Minibinder variants against a haloacid dehalogenase-like hydrolase

Target, haloacid dehalogenase-like hydrolase: MSRFAAVAFDLDDTLCRHDHDVTALYRRAFEEAGVEPFGEPDELWSLLDGPPDPDDRVGYLGAGFARLAARHDRKVDPVALAAAFEAVADESRVTFLPGATDALSAAAAAGPVGVLTNGPEDRQRAKVEALGLDDLVDVIVYAGDLPRRKPHADPFERLTAALSVEASETLYVGNSLAYDVAGAHNAGFRSAWLRADPEDVPGAYGPDHVVDSMAEIAGLLAEGRGADGPEPGSDAAATEPGEGR

Starting minibinder: MTDAQRQLLIEIAIEEELKERPGLTDAEIDALEAEYRGDEELLRASFERFKAIKGSLDAFVSFLRR

Folding the sequences together gives this model.
């Protein structure tokens, strides 16, 4: 029997990621636009001036491609090139991270399962459909459609209300120390930090558990039950407040 | 700066603030967001730090598609 009444997960970089190679994406964008390639991805990066416009990514990238074309003495349609880049990027497959499906299965065996993402539904729906996630979880909260996002408590409170569970009995699993760990604690959840680089330390965030792979979640959910009975409340995966920064 | 750009930059700035103060309350986060919303120079400075930390087109493309 799990030590948690429910489990919830972040989506991007916790359950799944886009399976893309930026170098391949860059080259494919030129191919799609019918343009002989020039420059490099990091060069384009250096030429993206100022903050991006989430409502006009094509215009933002187009300005960068215009500067790149001028630098390389090329005469191209930079907006068409930017549109091709965005189209190729939109075709990137999304796949589960290693161990994510096992974690979802273990969570479902323990109780209600939720997902909380800072993205809006219209952007995240394609990922959810591609992964078949609606069939694997009970609730998905799209905080991008809410007045407040992680790390505010509001989207976490929406999640516990929808699952009919207590925050203190719910484990939240995510990769962001700021959004997922601090956000979960702000809302009274227990936390598991999915650490991408084993050299990274949690600092002052203080996650209750640290895992290096989603494959570890099933064991964490079963923790506290030995052959003779449950062990005392274990936070064995939690890291020390580290000085290893 | 458009409203969408401003909101994005506020989110980036709040992530940076939480690195130093991960236990901020919702009221304290609201106050910081209001401070940043009123100060474009502060927002632009925060974005430049973010861009330097991300350091690549790959990380940025991934960020925009979350």
């Amino acid at each position: 029997m799990s030590r948690f009444a429910a489990v919830a997960f972040d989506l991007d970089d916790t359950l799944c990621r886009h399976d893309h190679d930026v170098t391949a994406l860059y080259r494919r964008a030129f191919e799609e636009a019918g343009v002989e390639p020039f420059g490099e991805p990091d060069e384009l990066w250096s030429l993206l001036d100022g903050p991006p416009d989430p409502d006009d990514r094509v215009g933002y990238l187009g300005a960068g491609f215009a500067r790149l074309a001028a630098r390389h003495d090329r005469k191209v349609d930079p907006v068409a090139l930017a549109a091709a880049f965005e189209a190729v990027a939109d075709e990137s497959r999304v796949t589960f991270l290693p161990g994510a499906t096992d974690a979802l299965s273990a969570a479902a065996a323990a109780g209600p399962v939720g997902v909380l993402t800072n993205g809006p539904e219209d952007r995240q729906r394609a990922k959810v459909e591609a992964l078949g996630l609606d069939d694997l979880v009970d609730v998905i909260v799209y905080a991008g459609d809410l007045p407040r996002r992680k790390p505010h408590a509001d989207p976490f409170e929406r999640l516990t209300a929808a699952l009919s569970v207590e925050a203190s009995e719910t484990l939240y699993v995510g990769n962001s120390l700021a959004y997922d760990v601090a956000g979960a604690h702000n809302a009274g959840f227990r936390s598991a930090w999915l650490r991408a680089d084993p050299e990274d330390v949690p600092g002052a965030y203080g996650p209750d558990h640290v895992v290096d792979s989603m494959a570890e979640i099933a064991g964490l959910l079963a923790e506290g039950r030995g052959a003779d009975g449950p062990e005392p409340g274990s936070d064995a995966a939690a890291t020390e407040p580290g000085e290893g920064r | 700066m458009t409203d969408a750009q401003r909101q994005l930059l506020i989110e980036i700035a709040i992530e940076e603030e939480l690195k130093e103060r991960p236990g901020l309350t919702d009221a304290e986060i609201d106050a910081l967001e209001a401070e940043y919303r009123g100060d474009e120079e502060l927002l632009r400075a925060s974005f430049e730090r973010f861009k330097a930390i991300k350091g690549s087109l790959d990380a940025f493309v991934s960020f925009l598609r979350r």

Every structure and binding outcome here comes from computation rather than experiment.

1. When p.Glu15Met is introduced into the starting design, the first template, predicted binding is essentially unchanged. Binder Glu15, in helix 1, rests against target Tyr179. Methionine keeps that contact and also reaches target Ala178, suggesting that either long side chain can cover this spot, charged or not. The template keeps Glu15.

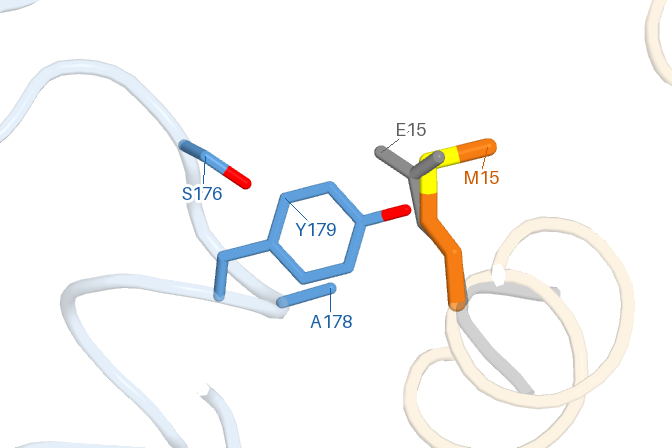
Close-up of p.Glu15Met, with the old side chain gray, the new one orange, and target Ser176, Ala178 and Tyr179 blue. Here and below, any dashes link polar atoms that lie close in one sampled model; the description keeps to bonds found in a majority of the models.

2. With p.Ile29Ser in the template, predicted binding declines. Binder Ile29, in helix 2, lies against target His152, whereas the serine variant cannot be placed reliably on the target. A small polar side chain probably fails to cover the histidine ring. Ile29 stays.

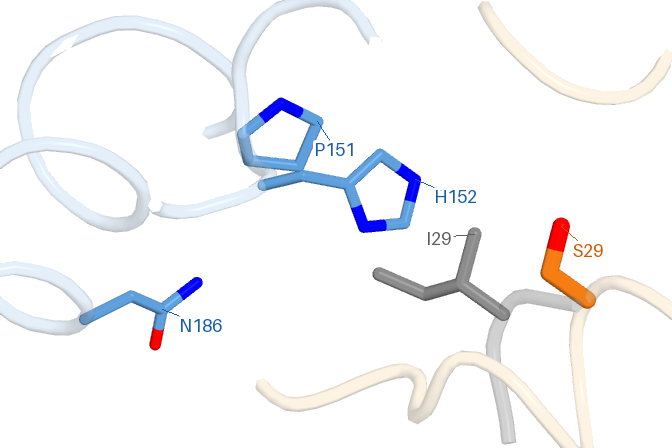
The p.Ile29Ser site with target Pro151, His152 and Asn186.

3. The p.Phe47Val replacement boosts predicted affinity. Binder Phe47, in helix 3, touches target Gly50, Pro51 and Pro52; valine gives up Pro52. Elsewhere, binder Gln5, Glu15 and Leu18 gain packing against target Pro51, Ala178 and Tyr205, respectively, while binder Leu8 leaves target Pro54. The smaller side chain may let helix 1 settle more favorably. This variant becomes the template.

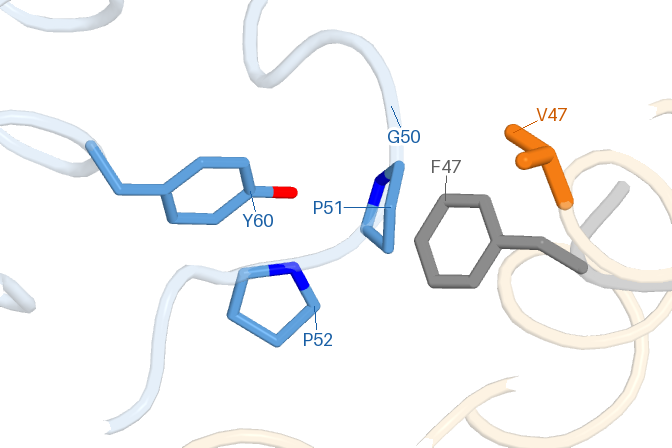
The p.Phe47Val site with target Gly50, Pro51, Pro52 and Tyr60.

4. Taken on its own, p.Leu24Ile appears to disfavor modelled binding. Either side chain at this binder loop position only grazes target Asn186, so direct contacts do not explain the result. Binder Leu18 loses its packing against target Tyr205, perhaps because branching nearer the backbone shifts the loop. Leu24 stays.

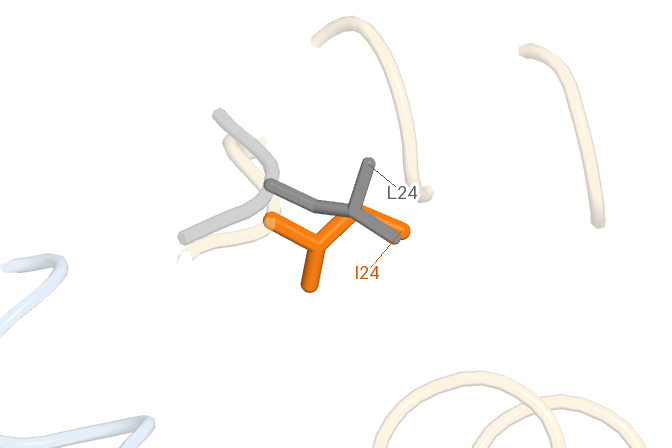
The p.Leu24Ile site, with no target residue near enough to draw.

5. For p.Glu33His, the computed call is far worse. In the template, Glu33 of helix 2 hardly reaches target His152, and histidine does no more. Binder Asp26 gains a salt bridge to target Arg148, but binder Glu11 loses its backbone hydrogen bond to target Tyr179, and binder Glu15 and Leu18 lose packing against target Ala178 and Tyr205. The cost may therefore be indirect. Glu33 stays.

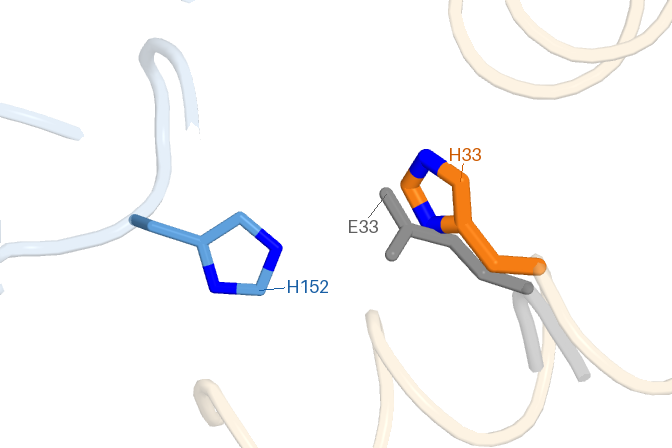
The p.Glu33His site with target His152.

6. Assessed for binding, the p.Leu64Val variant is predicted to hold the target about as strongly as the template. Both side chains, in helix 4, lean on target Arg57, so the shorter one seems sufficient. Losses elsewhere, including binder Leu18 against target Tyr205 and binder Phe60 against target Leu48, carry no evident cost. Leu64 stays.

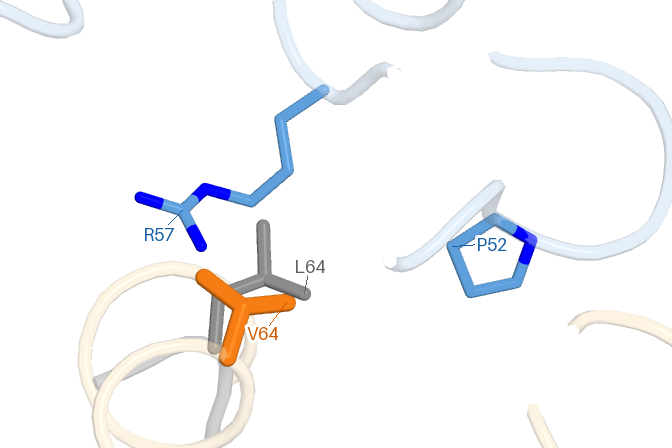
The p.Leu64Val site with target Pro52 and Arg57.

7. When p.Leu8Glu is introduced into the template, predicted binding is greatly weakened. Binder Leu8, in helix 1, sits against target Pro52, and the glutamate variant yields no dependable bound arrangement. Burying a carboxylate against a nonpolar proline ring would strip it of water without offering a polar partner, a likely source of the loss. Leu8 stays.

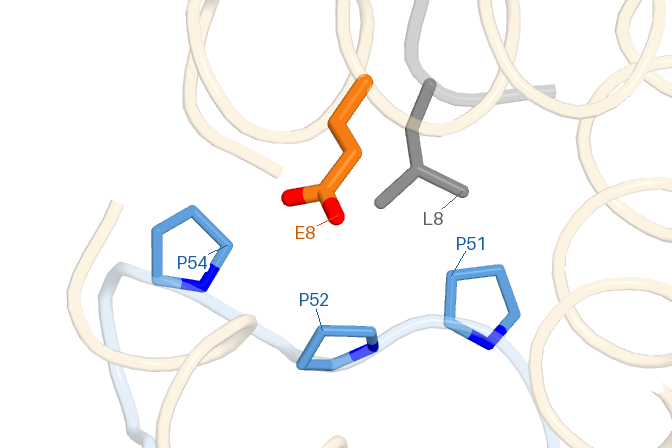
The p.Leu8Glu site with target Pro51, Pro52 and Pro54.

8. With p.Gln5Met in the template, modelled binding declines sharply. Binder Gln5, in helix 1, hydrogen-bonds to the backbone of target Pro51 and nestles against target Pro51 and Asp53. The variant's position on the target is uncertain. Methionine is similar in size but has no amide, which suggests that the hydrogen bond matters. Gln5 stays.

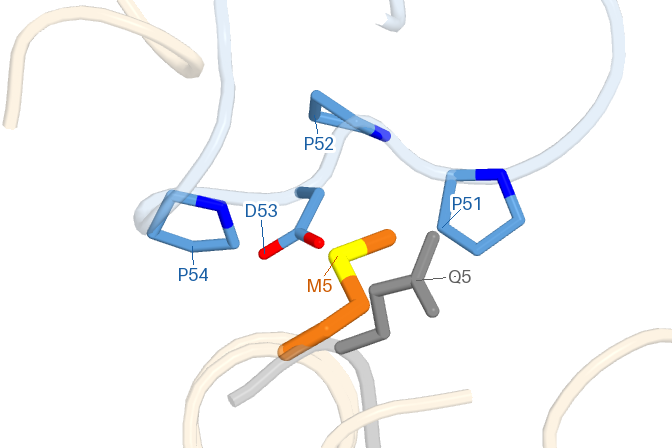
The p.Gln5Met variant laid onto the earlier design's pose, with target Pro51, Pro52, Asp53 and Pro54.

9. The p.Asp30Ser replacement leaves predicted affinity about the same. Binder Asp30, in helix 2, forms a salt bridge with target Arg148 and a hydrogen bond with target His152; serine only hydrogen-bonds to Arg148. Binder Asp26, a turn away, picks up the lost interactions and may compensate. The template keeps Asp30.

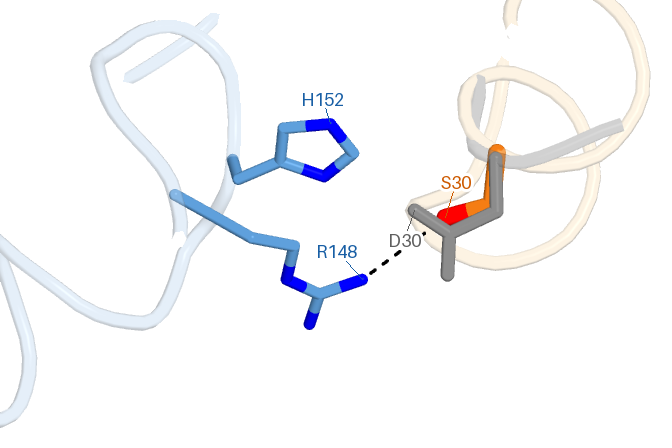
The p.Asp30Ser site with target Arg148 and His152.

10. Taken on its own, p.Val61Tyr appears to disfavor predicted binding. Binder Val61, in helix 4, contacts target His20 and Phe85. Tyrosine instead meets target Leu25, Phe85 and Ala89 and hydrogen-bonds to target Glu86. However, binder Leu57 comes away from target Leu44 and Phe85, so the large ring may displace better packing than it adds. Val61 stays.

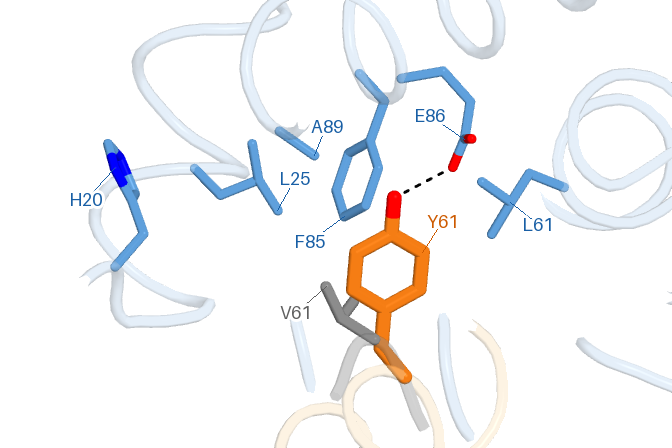
The p.Val61Tyr site with target His20, Leu25, Phe85, Glu86 and Ala89.

11. For p.Pro22Tyr, the computed call is far worse. Binder Pro22, in the loop after helix 1, fits against target Ala204 and Tyr205. No trustworthy complex emerges with tyrosine. The loop may need proline's rigidity, or the site may lack room for an aromatic ring. Pro22 stays.

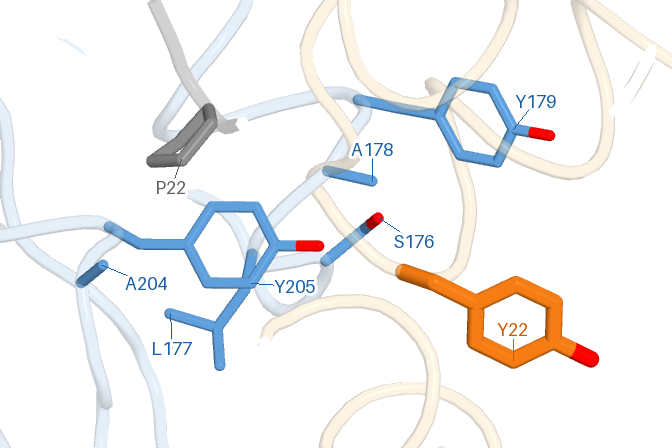
The p.Pro22Tyr variant laid onto the earlier design's pose, with target Ala178, Tyr179, Ala204 and Tyr205.

12. Assessed for binding, the p.Glu11Met variant is predicted to hold the target more strongly than the template. Binder Glu11, in helix 1, forms a salt bridge with target Arg149. Methionine trades this for packing against target Tyr179, while the hydrogen bond from the binder backbone to that tyrosine persists. Salt bridges compete with water, so flexible nonpolar contact with the ring is plausibly worth more here. This variant, which also carries Val47, becomes the template.

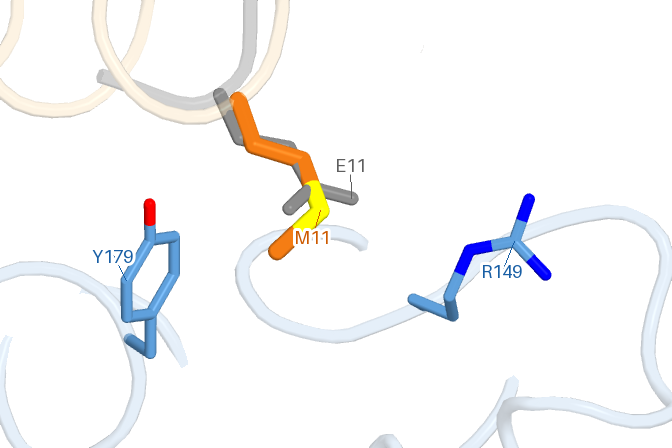
The p.Glu11Met site with target Arg149 and Tyr179.

13. When p.Ser56Lys is introduced into the template, predicted binding is weakened. Binder Ser56, in the loop before helix 4, skims target Trp45. Lysine only brushes target Asp42 and Trp45, forming no salt bridge. Binder Leu64 gains a backbone hydrogen bond to target Arg57, but binder Leu57 loses target Leu44, possibly because the start of the helix is disturbed. Ser56 stays.

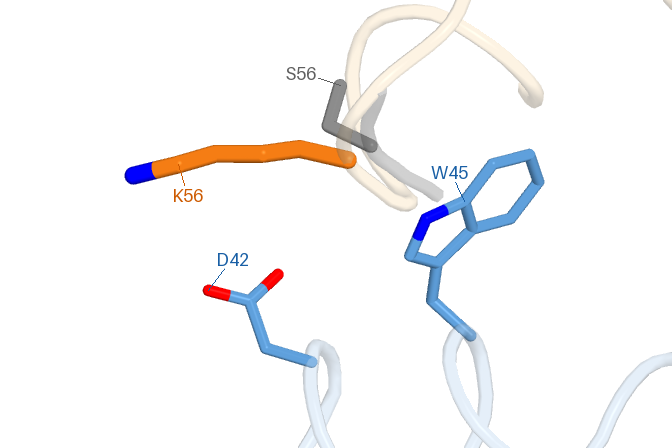
The p.Ser56Lys site with target Asp42 and Trp45.

14. With p.Leu18Ile in the template, modelled binding declines steeply. Both isomers, in helix 1, contact target Pro151, Ala178 and Tyr205, and the isoleucine backbone even adds a hydrogen bond to Tyr205. Binder Asp26 loses its hydrogen bond to target Asn186, but there are gains elsewhere, and the contacts do not account for so large a drop. Leu18 stays.

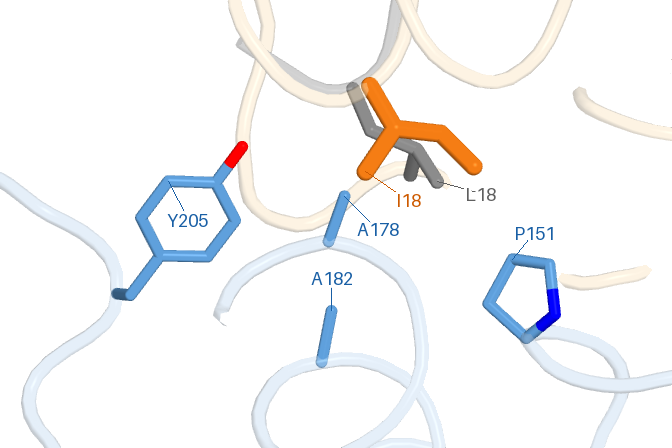
The p.Leu18Ile site with target Pro151, Ala178, Ala182 and Tyr205.

15. The p.Asp58Glu replacement has little effect on predicted affinity. Either acid, in helix 4, rests against target Val22, so the extra methylene seems to be accommodated without benefit. The template keeps Asp58.

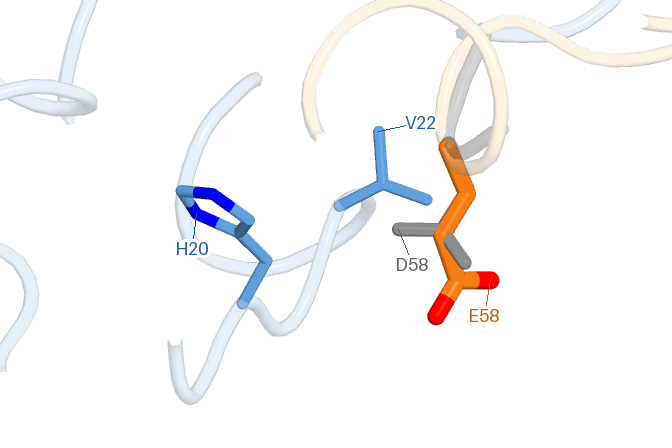
The p.Asp58Glu site with target His20 and Val22.

The best design overall is p.Phe47Val/p.Glu11Met, predicted to bind far better than the starting design, with a confidently modelled interface.

Final sequence: MTDAQRQLLIMIAIEEELKERPGLTDAEIDALEAEYRGDEELLRASVERFKAIKGSLDAFVSFLRR

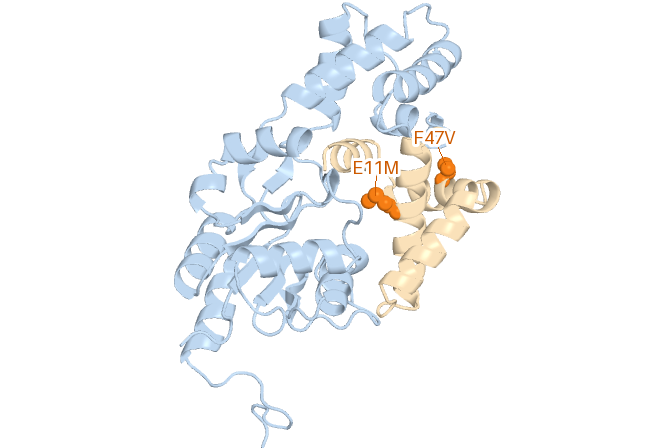
The whole final complex, with the target pale blue, the binder pale orange and the side chains changed by p.Phe47Val/p.Glu11Met as orange spheres.

At the target's proline-rich loop, Gly50 to Pro54, the predictions favor a binder with a hydrogen-bonding amide at position 5, a nonpolar leucine at 8 and compact valine over phenylalanine at 47. Across target Pro151, Ala178, Tyr179, Ala204 and Tyr205, they favor closely fitted nonpolar side chains: binder Met11, Leu18 and Pro22. Target His152 is better served by isoleucine than serine at binder position 29, while target Arg148 can apparently pair with an acid at either 26 or 30.

In the final model, binder Leu57, Phe60 and Val61 cover a hydrophobic surface that includes target Val22, Leu44, Trp45 and Phe85, and binder Arg65 and Arg66 pair with target acids Glu86, Asp90 and Asp13. Of these binder residues only Val61 is varied, so support for the others is structural alone.

Binder positions 15, 30, 58 and 64 tolerate the replacements tried, without gain. The predictions argue against an acid at 8, loss of the amide at 5, and bulky rings at 22 or 61. They also caution against changes that look harmless, namely isoleucine for leucine at 18 or 24, histidine at 33 and lysine at 56, even where the residue has little direct contact with the target.